# Shaping an antibody interface with NFATC1

The target comes from bovine nuclear factor of activated T-cells, cytoplasmic 1 (NFATC1), a transcription factor. The site considered here combines β-strands and loops and carries both charged and hydrophobic side chains.

Target sequence: PSLPALDWQLPSHSGPYELRIEVQPKSHHRAHYETEGSRGAVKASAGGHPSVQLHGYVESEPLTLQLFIGTADDRLLRPHAFYQVHRITGKTVSTASHEAVVCSTKVLEIPLLPENNMRATIDCAGILKLRNSDIELRKGETDIGRKNTRVRLVFRVHIPQPNGRTLSLQVASNPIECSQRSA

Starting antibody Fv: VH: QVQLQESGPGLVKPSETLSLTCTVSGGSISSYYVHWVRQAPGKGLEWLGVIYYSGSTDYNTPFTSRLTISVDTSKNQFSLKLSSVTAADTAVYYCARGYRYDWSGYFDYWGQGTLVTVSS VL: EIVLTQSPDFQSVTPKEKVTITCRASQSIGSSIHWYQQKPDQSPKLLIKRASQSFSGIPSRFSGSGSGTDFTLTINSLEAEDAATYYCHQSSSLPYTFGQGTKLEIK

Here is the predicted structure of the unmutated complex.
């Protein structure tokens, strides 16, 4: 496909369109290992959950909001080597979601619906800490997962254009500290 | 033309496993999710489950312990296995597709269906 | 789980008449409802998606309306080939559910 790679730097606005995080996540979210019980969905500071909205879109077709876990402390925003998004389902989750994998990175797909003004509540996303044995390190990386514990939620939308081309937008959240201890 | 085709044994004994295949042609398998729906004779439609491109699945609650849906992307084939069948599982089984990027959830194309009879 | 209740269960109709089939959801589903036609021994065929959007190739006599919990499929001038069973289908939440069906026959 012709979609940008997940480490490609993309703007949050282009032409009439802007992808915005309307409600930011809390600055802390305790991630879980696969062998642990889920720690639930990422929450917002004032209660509730983060929300994301695409502005300027006036068509009637739904779009897909992508969510993956990105770096907070690297020079460039890219998929985090040690954390992956985790899909949350159940009675308390109102937002539909699908999982996909893009180049070894888990991506959550979330609807942006015209009937909801292209706004999604992110009550379906948690954060999974990968075990060292499951981590594919990039060239030059070492096993520093204990030190590299800050992430950002990274949202993307791909907007089909009349000429068959696709316009892609990205926005990243404020950093989230995923470690268990703050001392 | 997009086409879905179910295949598999039409007769299954009680307590055994019902196994069906859905072959998809005429489209990119990565653009669609495949759902399974069944219809008992003279009855309405019952959604069984869905498989996503990642291989993840969601199943209707009564079937979570008995149903397995899988995909073989190299063959454009989706499979359904329903274990421990009874006469209540006698139905026409359909595969149907939903467009991955249109969250509307409708099924635009259906297979022609295959009748599976559970009988001793 | 969301229950869809169709009305009527059965209707015998005369060609050229207007036919209305209703579907009521047990909770709000926005516009996430779809209508299918199923003729005897055939698979379902999509007619209307997202409450009111006609699927490609569907005759204009079929239309849909409603939002929230109350939805309607209308056949404005019934033709003989429209004798079939009609189902509504919600996709607002899993598990997906269907109405019990409305069978139309020609007088």
């Amino acid at each position: 496909p012709s979609l940008p790679a997940l480490d490609w730097q993309l703007p949050s606005h282009s032409g009439p369109y802007e992808l915005r995080i309307e409600v930011q996540p809390k600055s802390h979210h305790r991630a879980h290992y696969e062998t642990e019980g889920s720690r639930g969905a990422v929450k917002a500071s004032a209660g509730g959950h983060p929300s994301v909205q695409l502005h300027g879109y006036v068509e009637s077709e739904p779009l897909t909001l992508q969510l993956f876990i990105g770096t907070a402390d690297d020079r460039l925003l890219r998929p985090h080597a040690f954390y992956q998004v985790h899909r949350i389902t159940g009675k308390t989750v109102s937002t539909a979601s699908h999982e996909a994998v893009v180049c070894s990175t888990k991506v959550l797909e979330i609807p942006l619906l015209p009937e909801n003004n292209m706004r999604a509540t992110i009550d379906c996303a948690g954060i999974l800490k990968l075990r060292n044995s499951d981590i594919e390190l990039r060239k030059g990386e070492t096993d520093i997962g204990r030190k590299n514990t800050r992430v950002r939620l990274v949202f993307r939308v791909h907007i089909p254009q009349p000429n068959g081309r696709t316009l892609s937008l990205q926005v990243a959240s404020n950093p989230i500290e995923c470690s268990q201890r703050s001392a | 033309q997009v086409q879905l085709q179910e295949s598999g044994p039409g007769l299954v004994k009680p307590s055994e496993t019902l196994s069906l295949t859905c072959t998809v042609s005429g489209g990119s398998i990565s653009s669609y999710y495949v759902h399974w729906v069944r219809q008992a004779p003279g009855k309405g439609l019952e959604w069984l489950g869905v498989i996503y491109y990642s291989g993840s699945t969601d199943y209707n609650t009564p079937f979570t312990s008995r149903l397995t849906i899988s995909v073989d992307t190299s063959k454009n084939q989706f499979s359904l296995k329903l274990s421990s069948v009874t006469a209540a599982d006698t139905a026409v089984y359909y595969c149907a597709r939903g467009y991955r990027y249109d969250w509307s959830g409708y099924f635009d194309y259906w297979g022609q269906g295959t009748l599976v009879t559970v009988s001793s | 789980e969301i229950v869809l209740t169709q009305s009527p269960d059965f209707q015998s109709v005369t060609p050229k008449e207007k036919v209305t089939i209703t579907c009521r959801a047990s909770q709000s589903i926005g516009s996430s409802i779809h209508w299918y036609q199923q003729k005897p021994d055939q698979s379902p065929k999509l007619l209307i998606k997202r409450a009111s959007q006609s699927f490609s190739g569907i005759p204009s006599r079929f239309s849909g309306s409603g939002s929230g919990t109350d939805f309607t499929l209308t056949i404005n001038s019934l033709e003989a080939e429209d004798a079939a069973t009609y189902y509504c289908h919600q996709s607002s939440s899993l598990p997906y559910t269907f109405g019990q069906g409305t069978k139309l026959e020609i007088k």

All structures and binding changes described here are computed predictions, not measurements. Antibody residues carry H: for the heavy chain or L: for the light chain and are numbered sequentially along each; target residues have no prefix. Each trial modifies the reference, the best design so far, and is judged against it. The first reference is the starting Fv, which has no reliably modelled position on the target.

## The light-chain loops and their heavy-chain partners

Trial 1 combines L:Arg50Tyr and L:Tyr96Arg, and the variant is predicted to bind about as poorly as the reference. Moving a positive charge from CDR-L2 to CDR-L3 leaves the binding mode unresolved.

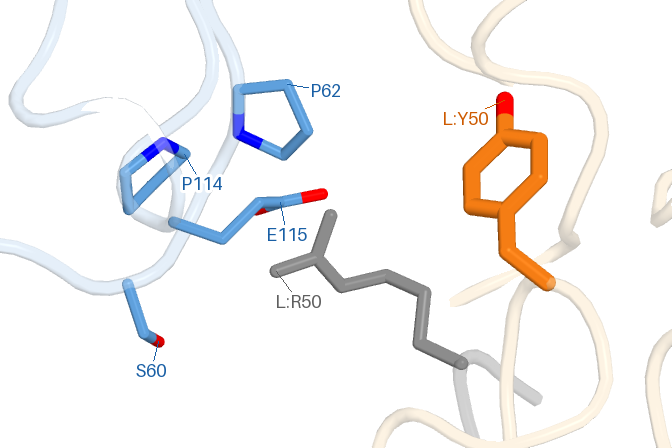
L:Arg50Tyr, with the old side chain gray, the new one orange, and target Ser60, Pro62, Pro114 and Glu115 blue. In every panel, a dashed line is a polar contact in that particular model; the text goes by what most predictions agree on, which may be fewer bonds.

In trial 2, H:Arg100Lys, H:Asp102Glu and L:Arg50Tyr do not alter the poor predicted association. The CDR-H3 replacements change side-chain shape while keeping the charges, and no dependable interface emerges.

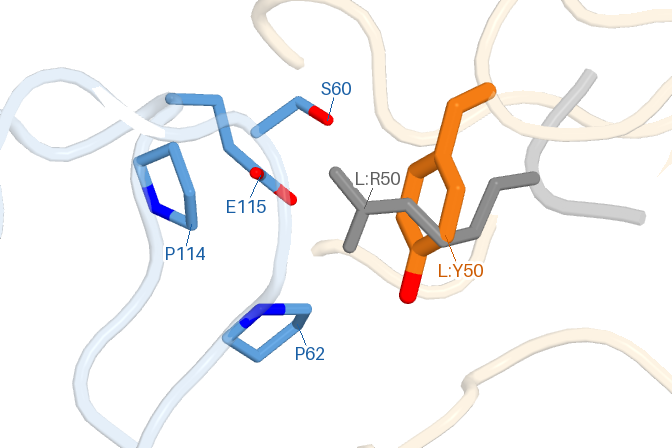
L:Arg50Tyr in trial 2, shown with target Ser60, Pro62, Pro114 and Glu115.

With H:Ser56Asp, H:Thr61Asp and L:Arg50Tyr in trial 3, modelled recognition stays equally poor. CDR-H2 and the framework gain negative charge, but the placement is too uncertain to interpret.

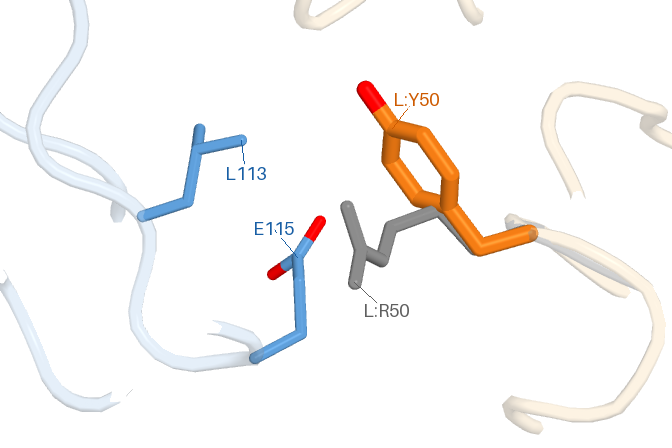
L:Arg50Tyr with target Leu113 and Glu115, the old binder superimposed on the new pose.

Trial 4 pairs L:Arg50Tyr with L:Ser91Tyr, and predicted binding seems about as weak as before. Extra aromatic surface in CDR-L2 and CDR-L3 does not settle the complex, so the starting Fv remains the reference.

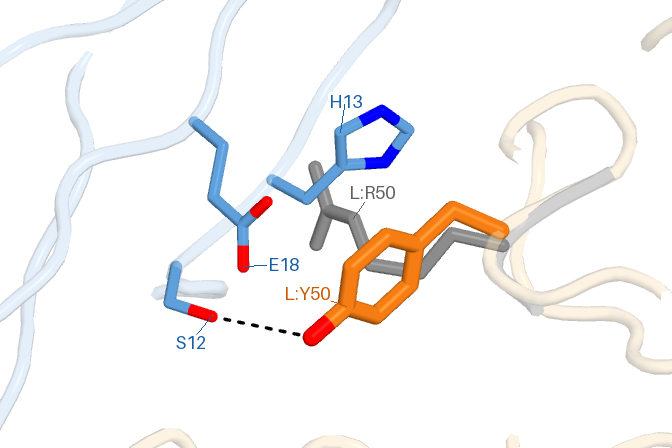
L:Arg50Tyr with target Ser12, His13 and Glu18, the old binder overlaid on the new pose.

## CDR-H3 and CDR-L1

In trial 5, H:Tyr101Ser, H:Gly105Ala and L:Ser32Asn are expected to improve binding. A credible interface appears, in which L:Asn32 of CDR-L1 lies against Glu115 and hydrogen-bonds to it, a natural pairing of amide and acid. In CDR-H3, H:Ser101 only grazes Pro62, and H:Ala105 makes no consistent contact.

Less bulk at H:101 and a stiffer backbone at H:105 may help the loop fit, though the trial cannot assign credit. All three replacements enter the reference.

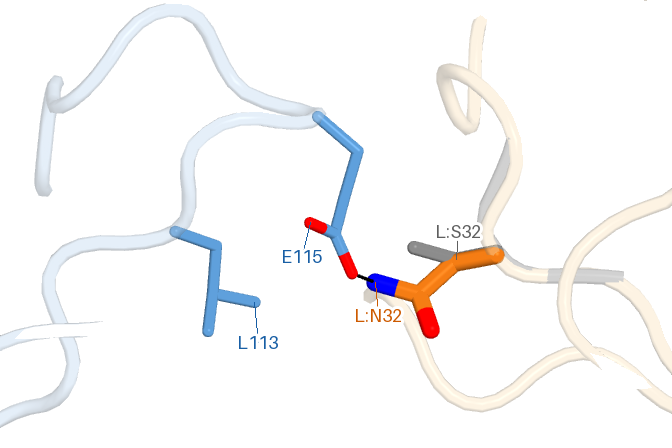
L:Ser32Asn with target Leu113 and Glu115, the old binder superimposed on the new pose.

Trial 6 introduces H:Ala105Gly, L:Asn32Ser and L:Arg50Tyr, giving a probable loss of predicted affinity. In the reference, Glu115 hydrogen-bonds to L:Asn32 and forms a salt bridge with L:Arg50. Replacing both partners could explain why the placement becomes uncertain again, as could the flexible glycine. The reference stands.

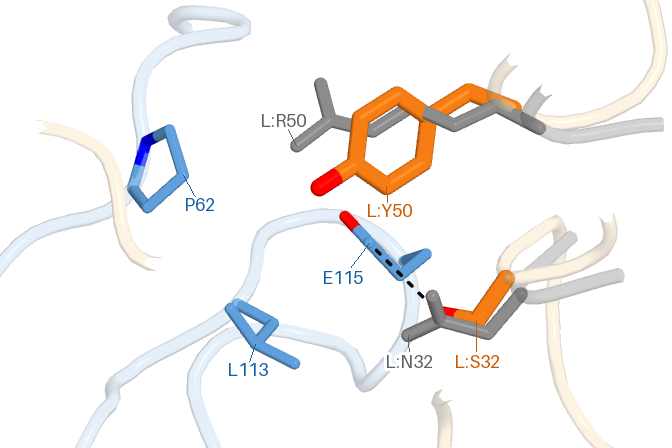
L:Asn32Ser and L:Arg50Tyr with target Pro62, Leu113 and Glu115.

## CDR-H2 and the His98 strand

Trial 7 tests H:Ser56Asp alone, and the variant is predicted to bind far better. The serine rests against His98. The aspartate keeps that contact, reaches Arg87 and hydrogen-bonds to the Glu99 backbone, while H:Tyr33 gains packing against His98.

A carboxylate plausibly suits this spot because it accepts hydrogen bonds and sits beside a positive arginine, apparently outweighing repulsion from the Glu99 side chain. The replacement is carried forward. It brought no gain in trial 3, a reminder that a replacement's value depends on the surrounding sequence.

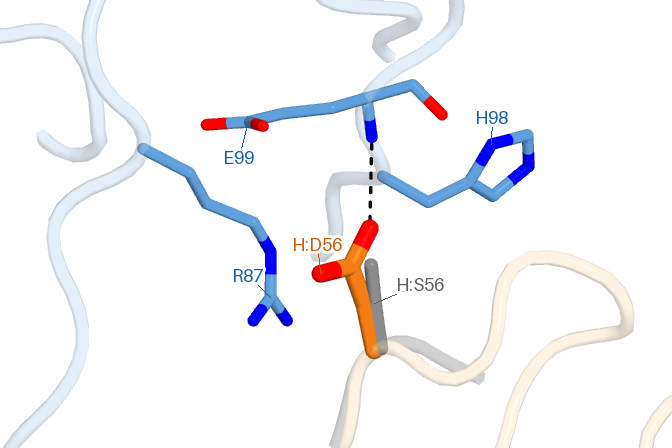
H:Ser56Asp with target Arg87, His98 and Glu99.

## Across CDR-H2, CDR-H3 and CDR-L3

In trial 8, H:Tyr99Gly, H:Ser104Arg and L:Tyr96Trp greatly weaken the predicted association relative to the reference. Yet the local contacts look attractive. Unlike the serine, H:Arg104 reaches Pro62 and Leu113 and forms a salt bridge with Glu115, while L:Trp96 turns a glancing contact with Ala96 into packing.

Elsewhere, H:Arg100 gains a salt bridge with Glu109, but H:Asp102 approaches the like-charged Glu61 and H:Tyr33 loses its packing on His98. Neither residue at H:99 holds the target, so the glycine may act by loosening CDR-H3. The variant is set aside.

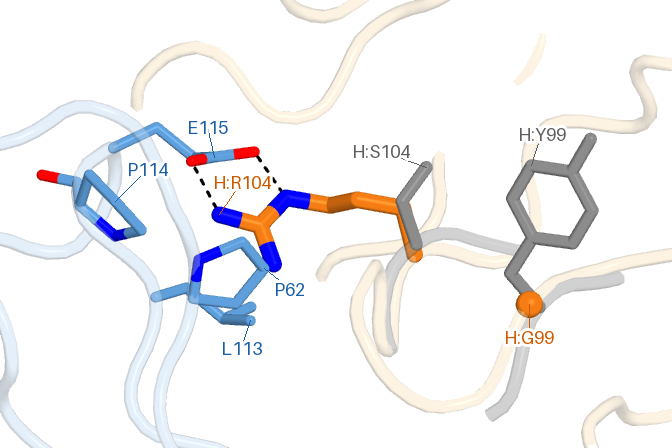
H:Ser104Arg and H:Tyr99Gly with target Pro62, Leu113, Pro114 and Glu115.

With H:Tyr53Trp, H:Ala105Gly and L:Ser92Arg in trial 9, modelled recognition is much poorer. In the reference, H:Tyr53 lies against His98, and L:Ser92 brushes Ser94 and Asn116. Larger side chains might crowd these spots, or glycine might relax CDR-H3, but the variant gives no trustworthy complex to inspect. Nothing is kept.

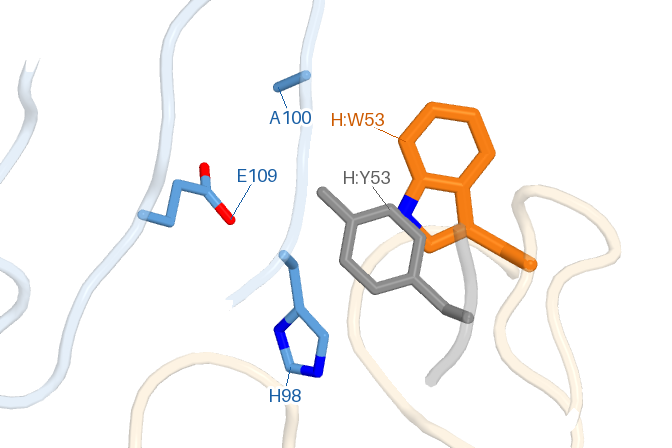
H:Tyr53Trp with target His98, Ala100 and Glu109.

Trial 10 makes H:Tyr52Leu, and in the prediction the variant seems to bind far less strongly than the reference. The tyrosine packs against His98; with leucine, the Fv loses its defined placement. A branched aliphatic side chain probably cannot reproduce the fit of a flat ring against histidine. The tyrosine stays.

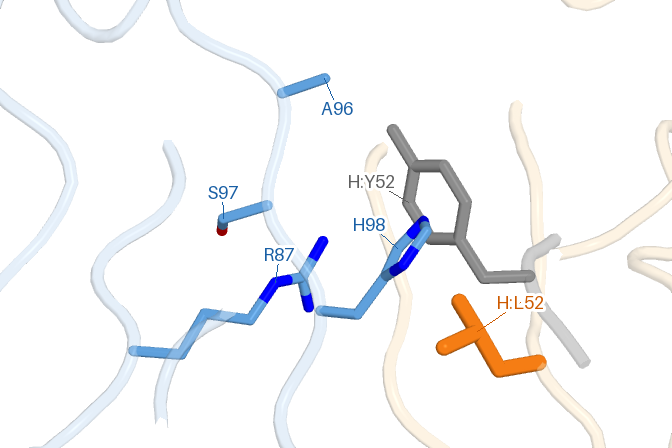
H:Tyr52Leu with target Arg87, Ala96, Ser97 and His98.

In trial 11, L:Ser91Tyr and L:Tyr96Trp are expected to weaken binding. Where serine has no lasting contact, L:Tyr91 packs against Leu113 and Glu115 and hydrogen-bonds to the latter. L:Trp96 settles against Ala96, and gains elsewhere include a salt bridge from H:Asp56 to Arg87.

However, H:Tyr33 loses both its hydrogen bond and its packing with His98, which may outweigh those gains. The reference is unchanged.

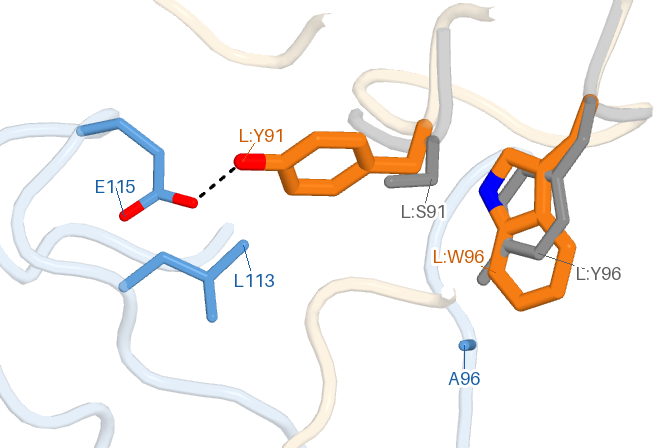
L:Ser91Tyr and L:Tyr96Trp with target Ala96, Leu113 and Glu115.

Trial 12 combines H:Ser104Arg, L:Ser91Tyr, L:Ser92Tyr and L:Tyr96Trp, giving a slight gain in predicted affinity. The old side chains make little or no target contact. Now H:Arg104 forms a salt bridge with Glu115, packs against Pro62 and hydrogen-bonds to the Ser60 backbone. L:Tyr91 and L:Trp96 repeat their trial 11 contacts, and L:Tyr92 lies against Asn116. L:Asn32 trades packing on Glu115 for a hydrogen bond to Asn116.

This time H:Tyr33 keeps its hold on His98. Comparison with trial 11 suggests that H:Arg104, L:Tyr92 or both tip the balance. All four replacements join the reference.

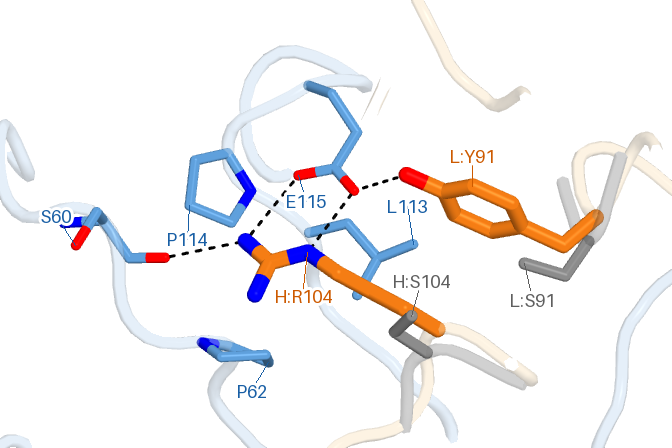
H:Ser104Arg and L:Ser91Tyr with target Ser60, Pro62, Leu113 and Glu115.

## The target's strands and the Glu115 loop

Trial 13 tests H:Trp103Ser, and the variant is predicted to bind far worse. This CDR-H3 tryptophan covers Ala96, Ser97, His98, Glu109, Ile110 and Pro111 and hydrogen-bonds to Thr64. Serine cannot span that surface, and the loss of a reliable pose suggests that the indole is an anchor. The tryptophan is retained.

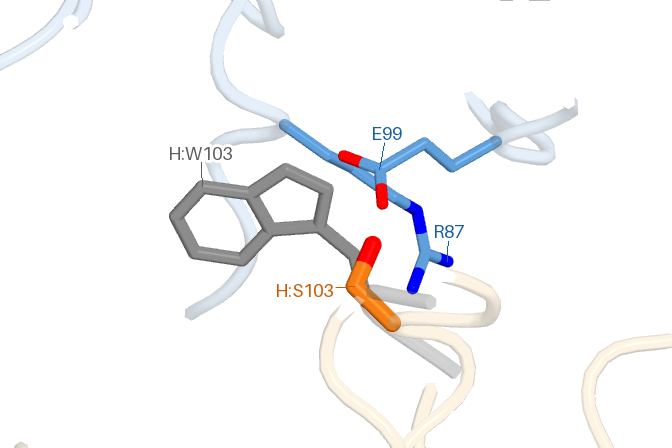
H:Trp103Ser with target Arg87 and Glu99, the old binder overlaid on the new pose.

In trial 14, H:Ser54Thr, H:Asp56Tyr and L:Tyr92Ser sharply weaken the computed association. H:Ser54 only skims His98 and Glu99, whereas the other replacements remove the carboxylate beside Arg87 and the ring against Asn116. Losing the aspartate is a plausible cause given trial 7, but the new placement is uncertain and the effects cannot be separated. None is adopted.

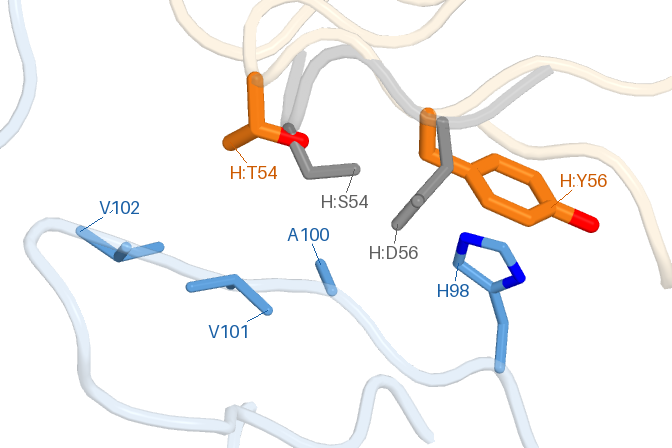
H:Asp56Tyr and H:Ser54Thr with target His98, Ala100, Val101 and Val102, the old binder superimposed on the new pose.

With L:Arg50Tyr and L:Gln53Lys in trial 15, modelled recognition is much poorer. L:Arg50 packs against Glu115 and pairs with its charge, while L:Gln53 has no regular target partner. The variant lacks a clear binding mode, suggesting that a positive charge elsewhere in CDR-L2 cannot substitute for that salt bridge. The reference stands.

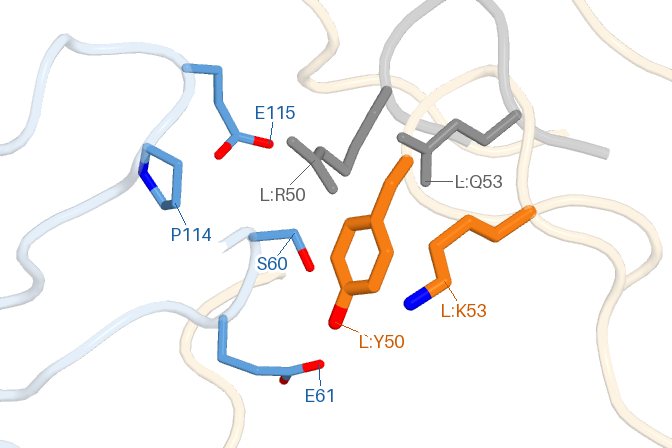
L:Arg50Tyr and L:Gln53Lys with target Ser60, Glu61, Pro114 and Glu115.

## The whole interface

The best design is the trial 12 variant, which has a confidently modelled interface and is predicted to bind far better than the start. It carries H:Ser56Asp, H:Tyr101Ser, H:Ser104Arg, H:Gly105Ala, L:Ser32Asn, L:Ser91Tyr, L:Ser92Tyr and L:Tyr96Trp.

Final sequence: VH: QVQLQESGPGLVKPSETLSLTCTVSGGSISSYYVHWVRQAPGKGLEWLGVIYYSGDTDYNTPFTSRLTISVDTSKNQFSLKLSSVTAADTAVYYCARGYRSDWRAYFDYWGQGTLVTVSS VL: EIVLTQSPDFQSVTPKEKVTITCRASQSIGSNIHWYQQKPDQSPKLLIKRASQSFSGIPSRFSGSGSGTDFTLTINSLEAEDAATYYCHQYYSLPWTFGQGTKLEIK

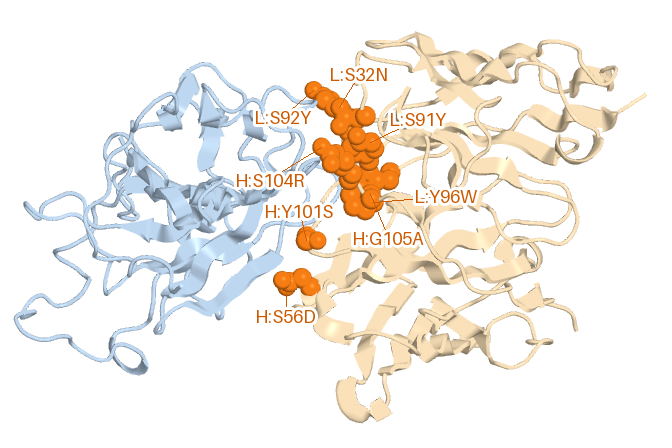
The final complex, with the target pale blue, the binder pale orange and side chains that differ from the start as orange spheres.

On the target's strands, the predictions favor tryptophan at H:103, tyrosine at H:52 against His98, and aspartate at H:56 near Arg87, each supported by a single replacement. H:Tyr33 and H:Tyr53 complete the aromatic surround of His98, and H:Asp58 forms a salt bridge with Arg87.

Around Glu115 and Asn116, they favor arginines at L:50 and H:104, tyrosines at L:91 and L:92, and asparagine at L:32, with L:Trp96 covering Ala96. These preferences rest on combined replacements and are less certain individually.

The predictions argue against removing the aromatic anchors or the charge at L:50 and, more tentatively, against glycine at H:99 or H:105. Added contacts appear worthwhile only when the existing packing around His98 survives.